# A nanobody against a DUF1033 family protein

The target, a DUF1033 family protein from Bacillaceae: MKQTWTVLTTKSDAEPWWFFEGWERDIVSERKFESRQAALDAFLEEMKALKRQYPESKRKRENTIAFWNPEEISFCEACDDDLQLYHGLVIFEGNKPMDIHEEDIILEVNRTVGQV

The starting nanobody: QVQLVESGGGLVQAGGSLRLSCAASGRTFSIEAMGWFRQAQGKEREFVATIIWSSRRPYYTNSVKGRFTISRDDATNTVYLQMNSLKPEDTAIYYCAALVDGAWVFLRDSSDYNYWGQGTQVTVSS

Folding the sequences together gives this model.
Amino acid sequence: MKQTWTVLTTKSDAEPWWFFEGWERDIVSERKFESRQAALDAFLEEMKALKRQYPESKRKRENTIAFWNPEEISFCEACDDDLQLYHGLVIFEGNKPMDIHEEDIILEVNRTVGQV
Amino acid sequence: QVQLVESGGGLVQAGGSLRLSCAASGRTFSIEAMGWFRQAQGKEREFVATIIWSSRRPYYTNSVKGRFTISRDDATNTVYLQMNSLKPEDTAIYYCAALVDGAWVFLRDSSDYNYWGQGTQVTVSS
């Protein structure tokens, strides 16, 4: 079977590293690649674009990044409270978050976004 | 390094209510999510509900949505599961679970949770 890489963006009241049942409904954009390097290039380009657009960012690992504007809030009836809206960027290898080992990619992500 | 103690189980008639509690102790500052799984006799352990610690965002399996409510108390590091409109099929041992230092998480998968309580029996009679 061909290996597939996917770059996803999301909009959610949870950070993009929480994959709850139905999380796919939060996907805003999805780009599929048959090349590992092409996916990483697209991921880095999207990361830089989002960094310019949103004042706040954090990441869990190199493969999942949350961006947000503190003023962009959503009411959560289940919580009876307001929740922060996050714009997520995720890179998948197959059906799981990609395990990034490339040192130059890791360095670029770390330089751009602080880890949680 | 995190210890979880459940309480609140028991016997209740169908249509009734119970509230489960799970108190966390130890290195509780590292908890990222806490929740509940259940295991009926002869069946696999299944996801019930979880709450994200930082945001208090709750998640539920479909069969309990609208009937169960998960919440937390910051002061006591305790998670509650309010179970209303109980049915005989809710009969199970309920386990509290905690996620610590996960890289990325499928909250329905029991293998993503690091710490577990000993369980509390809930029995719903018809």

The site included a target loop carrying the aromatic residues Trp18, Phe19 and Phe20, with acidic Asp13, Glu15 and Glu21 nearby. It also took in basic Lys60 and Arg61 and the stretch from Cys76 to Leu83. All three of the nanobody's CDR loops contributed contacts.

Residues are numbered sequentially along each chain, without an antibody numbering scheme. Every structure and outcome here was computed, with each change judged from a predicted complex and nothing measured. Each round altered the reference, meaning the best design up to that point.

## CDR2 and its neighbors

Round 1 swapped P58K in CDR2, for a large predicted gain. Pro58 had rested against the target's Ala78, whereas the lysine lay against Cys79. Elsewhere in the loop, the binder's Ser54 gained a hydrogen bond to the target's Glu15, and Arg56 gained a salt bridge to Asp81 and a hydrogen bond to the backbone of Asp82. Removing the rigid proline may have let CDR2 settle against this acidic surface. This design became the reference.

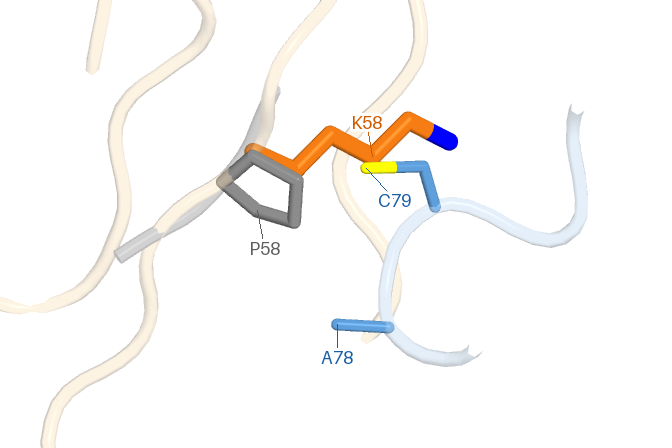
P58K near the target's Ala78 and Cys79, with the old side chain gray, the new one orange and target residues blue. The close-ups each come from a single predicted structure, whose polar contacts are dashed; the description keeps to bonds found in a majority of the models.

In round 2, I52V ranked worse. Both side chains touched the target's Trp18, so the contacts did not explain the loss, though valine, a carbon shorter, may have filled the space less well. Ile52 stayed.

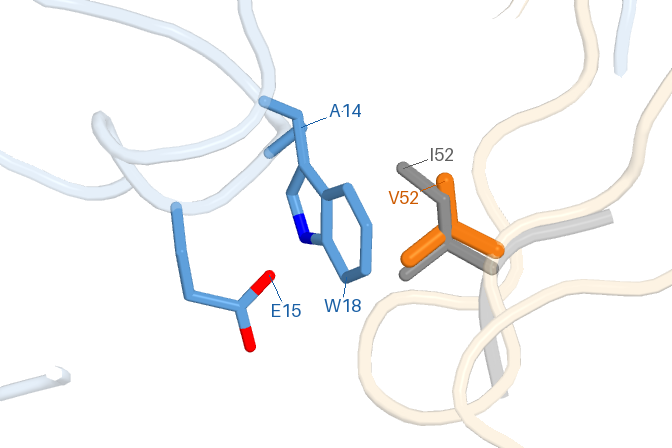
I52V with the target's Ala14, Glu15 and Trp18.

Round 3 combined E32D in CDR1 with R57T, and predicted affinity fell sharply. In the reference, Glu32 lay against the target's Trp18 and paired with Lys60, while Arg57 formed a salt bridge with Asp13 and touched Ala14, Cys76 and Leu83. The variant could not be placed reliably on the target. Both replacements were shorter, and either could have been responsible, so neither was kept.

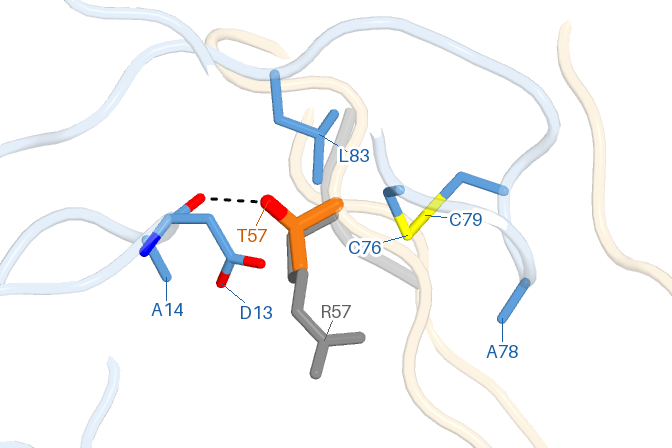
R57T with the target's Asp13, Ala14, Cys76 and Leu83.

Round 4 paired S55T with R57Q and also ranked far worse, leaving no trustworthy model of the complex. Ser55 had only grazed the target's Asp13, Ala14, Glu15, Leu83 and Tyr86. Threonine added a branch there, while glutamine lacked the charge that had paired Arg57 with Asp13. Their effects could not be separated, and both were dropped.

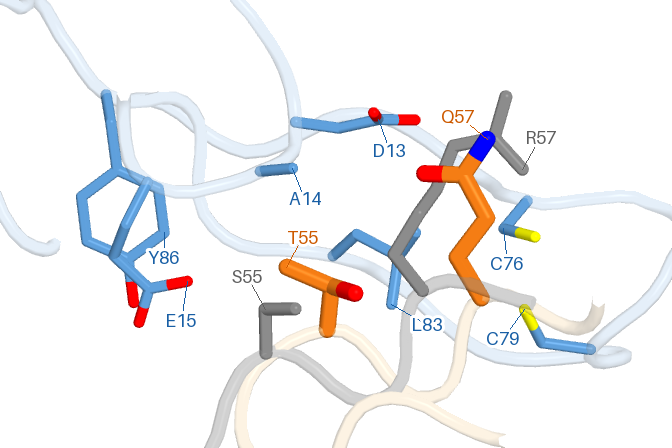
R57Q and S55T near the target's Asp13, Glu15, Leu83 and Tyr86.

R56S with R108W, in round 5, gave a predicted loss. Ser56 merely brushed the target's Cys79, giving up arginine's links to Asp81, Asp82 and Leu83, and the binder's Ser54 lost its hydrogen bond to Glu15. In CDR3, Trp108 lay against the target's Phe19, Phe20 and Glu21 but could not replace arginine's salt bridge to Glu21. The added aromatic contact apparently did not make up for what was lost, and both arginines stayed.

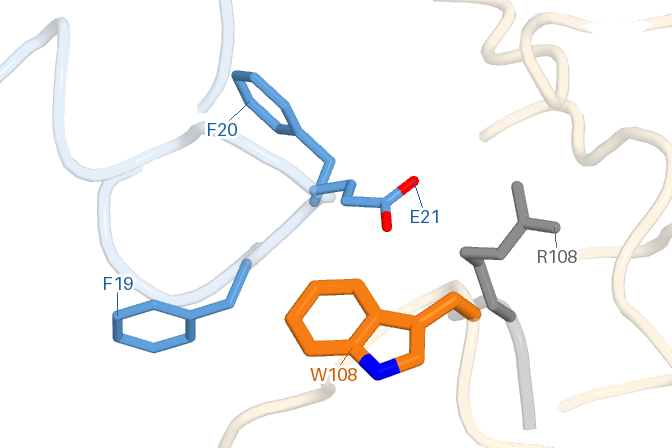
R108W against the target's Phe19, Phe20 and Glu21.

Round 6 tried R56M with R57Y, and the predicted loss was large. The binder's position became uncertain. Methionine and tyrosine offered bulk but no positive charge for the target's Asp81 and Asp13, the former partners of the arginines. The pair was discarded.

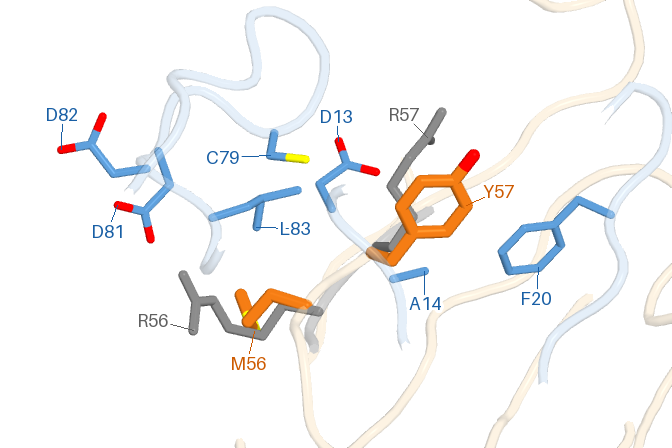
R57Y and R56M near the target's Asp13, Asp81, Asp82 and Leu83.

With R57H and F106M in round 7, predicted affinity again dropped steeply, and no dependable binding geometry emerged. Histidine, shorter and mostly neutral, was probably a poor partner for the target's Asp13. Methionine also removed the CDR3 ring that had touched the target's Phe19, so the cause remained ambiguous. Neither swap was kept.

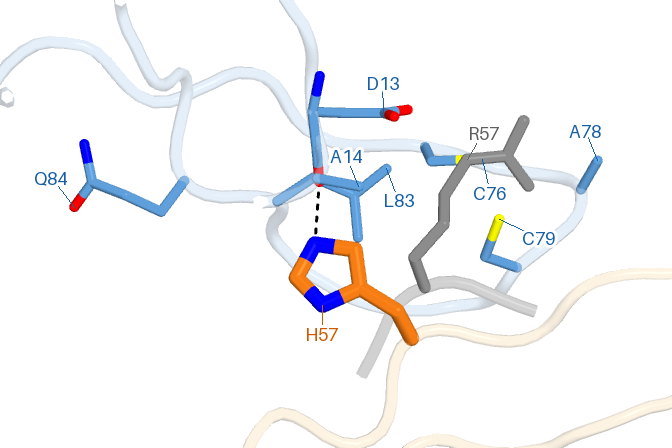
R57H with the target's Asp13, Ala14, Cys76 and Leu83.

Round 8 made R57L alone, which ranked far worse and could not be docked with confidence. Leucine could in principle have supplied nonpolar contact with the target's Ala14, Cys76 and Leu83, but no salt bridge to Asp13. Changing this position was therefore enough to cause a large predicted loss. Together with the threonine, glutamine, tyrosine and histidine variants, it suggested a need for arginine's reach and charge, and Arg57 remained.

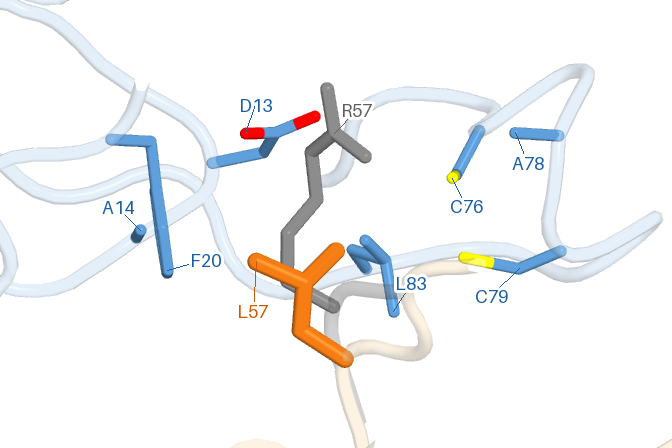
R57L with the target's Asp13, Ala14, Cys76 and Leu83.

S55Y brought a large predicted loss in round 9. The complex was too uncertain for new contacts to be read. Serine had sat close to the target's Asp13 to Glu15, Leu83 and Tyr86, and a tyrosine ring probably had no room there. The swap was set aside.

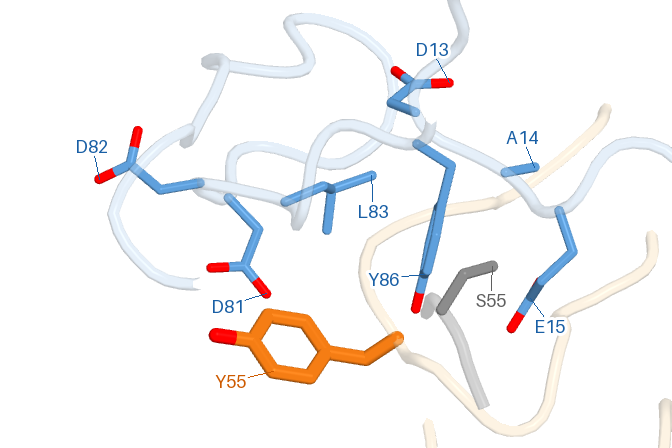
S55Y laid onto the earlier design's pose, near the target's Asp13, Glu15, Leu83 and Tyr86.

## CDR3 beside the target's Lys60 and Arg61

Round 10 introduced A103Q, and predicted affinity was essentially unchanged. Alanine had skimmed the target's Lys60, while glutamine reached Arg61. A flexible polar side chain seemed to be tolerated without adding anything, so the reference stood.

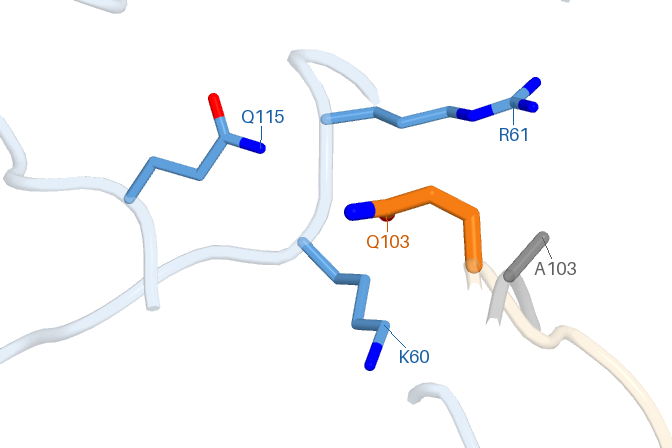
A103Q beside the target's Lys60 and Arg61.

In round 11, A103F ranked worse. The ring contacted the target's Lys60 and Arg61, but its neighbors shifted. The binder's Trp104 lost contact with the target's Phe19 and Pro97, and Val105 traded Trp18 for Phe19. The rigid bulk may have pushed CDR3 out of a better fit, and Ala103 stayed.

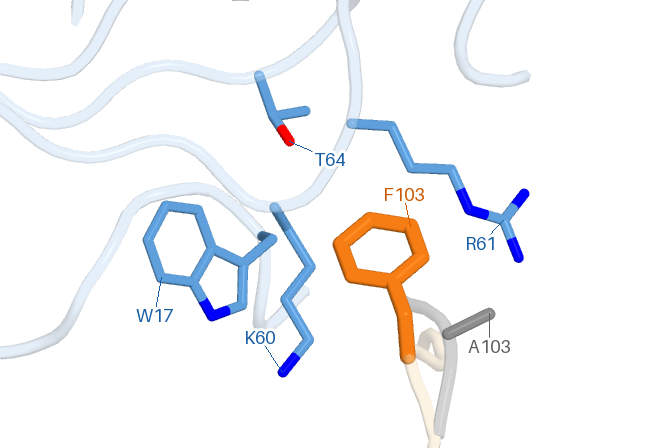
A103F with the target's Trp17, Lys60 and Arg61.

Predicted affinity fell in round 12, which combined A103E with V105W. Glu103 made a salt bridge to the target's Arg61. Trp105 kept the main-chain hydrogen bond to Phe19 but lay against Lys96 and Pro97 instead of Trp18, and the binder's Gly102 lost its backbone hydrogen bond to Lys60. The new charge pair evidently did not offset these changes, though neither swap was tested alone. Both were dropped.

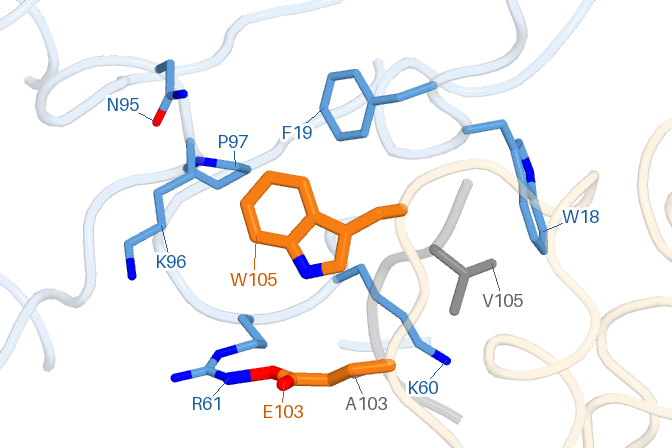
V105W and A103E near the target's Trp18, Phe19, Arg61, Lys96 and Pro97.

## Around the target's loop from Asp13 to Glu21

Round 13 made S55G, for a predicted gain. Of serine's light contacts, glycine kept only the one with the target's Leu83, and in CDR3 Ala103 drew closer to Lys60. Less crowding or a freer backbone may have helped, which would fit the result with tyrosine. This became the reference.

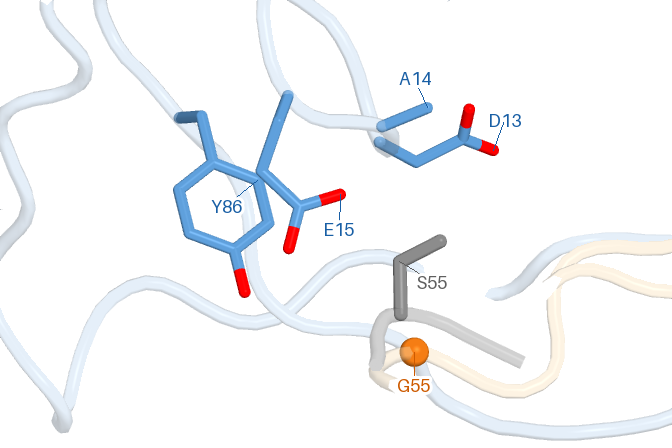
S55G near the target's Asp13, Ala14, Glu15 and Tyr86.

R108P, in round 14, ranked far worse. Arginine had lain against the target's Phe20 and formed a salt bridge with Glu21, whereas proline scarcely reached Phe20. Contacts from the binder's framework Phe47 to Phe20 and from Ala103 to Lys60 also disappeared. As with tryptophan, the charge pair was gone, and proline may have distorted the loop as well. Arg108 was retained.

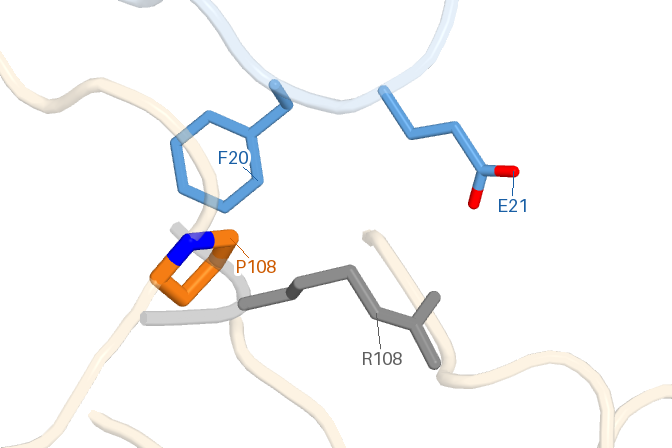
R108P beside the target's Phe20 and Glu21.

In round 15, E32A sent predicted affinity far down, with no reliable placement of the binder. Alanine could neither pair with the target's Lys60 nor offer much surface to Trp18. Glu32 thus appeared important in its own right and was kept. Whether aspartate could have served remained open, since round 3 had also changed Arg57.

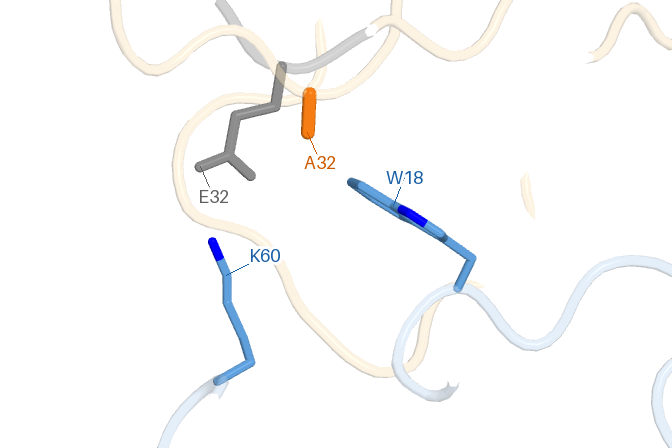
E32A with the target's Trp18 and Lys60.

Round 16 combined G55S with L99V and ranked better. Serine regained its light contacts around the target's Asp13 to Glu15 and Tyr86, and Val99 in CDR3 touched Trp18 as leucine had. The result differed from the round 1 design only by L99V, yet outranked the glycine variant that had already surpassed that design. This pointed to valine as the source of the predicted gain, although its contact did not reveal why. Both swaps were carried forward.

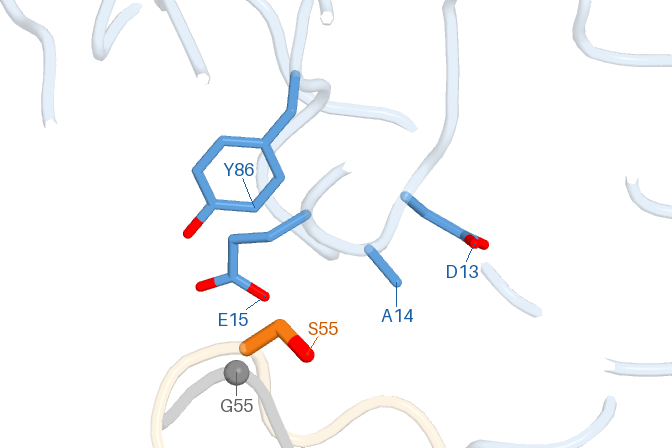
G55S near the target's Asp13, Ala14, Glu15 and Tyr86.

Round 17 swapped L107E, at a large predicted loss. Leucine had lain against the target's Trp18. Glutamate kept the main-chain bond to Phe19 but turned toward Phe20 and Glu21, gaining a hydrogen bond to the Glu21 backbone while bringing like charges together. The binder's Val99 also lost Trp18, and Asp101 lost its salt bridges to Lys60 and Arg61. Repulsion and poorer cover of Trp18 probably both contributed, and Leu107 stayed.

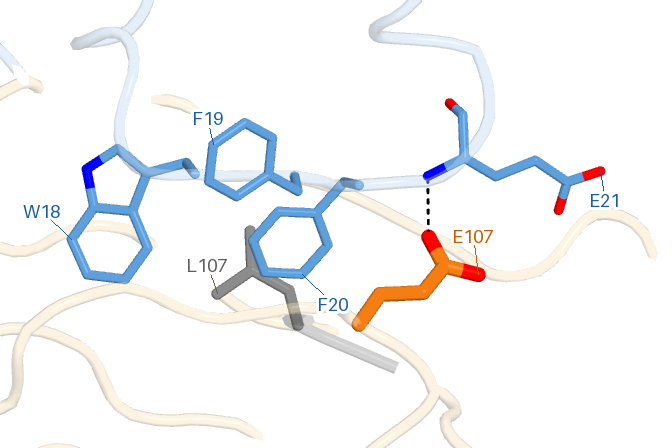
L107E with the target's Trp18, Phe19, Phe20 and Glu21.

## The whole interface

The best design came from round 16: QVQLVESGGGLVQAGGSLRLSCAASGRTFSIEAMGWFRQAQGKEREFVATIIWSSRRKYYTNSVKGRFTISRDDATNTVYLQMNSLKPEDTAIYYCAAVVDGAWVFLRDSSDYNYWGQGTQVTVSS

It differed from the start by P58K and L99V, ranked far better, and had a confidently predicted interface.

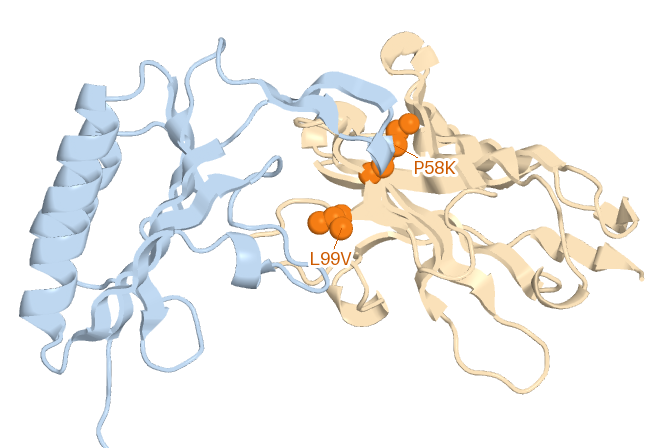
The final complex, with the target pale blue, the binder pale orange and the side chains that differ from the start as orange spheres.

The predictions favored close nonpolar cover of the target's Trp18 by the binder's Ile52, Val99, Val105 and Leu107. In the model, Trp104 and Phe106 met the target's Phe19, while framework Phe47 and Tyr59 met Phe20. The backbone at binder positions 105 and 107 also hydrogen-bonded to this loop.

Around that core, the predictions favored complementary charges: the binder's Arg57 for the target's Asp13, Glu32 for Lys60 and Arg108 for Glu21. Arg56 paired with the target's Asp81, though it was never changed alone. Lysine was preferred to proline at binder position 58, serine or glycine suited 55, and alanine or glutamine suited 103. The models argued against removing those charge pairs, putting aromatic bulk at 55 or 103, shortening Ile52, or placing an acid at 107 beside the target's Glu21.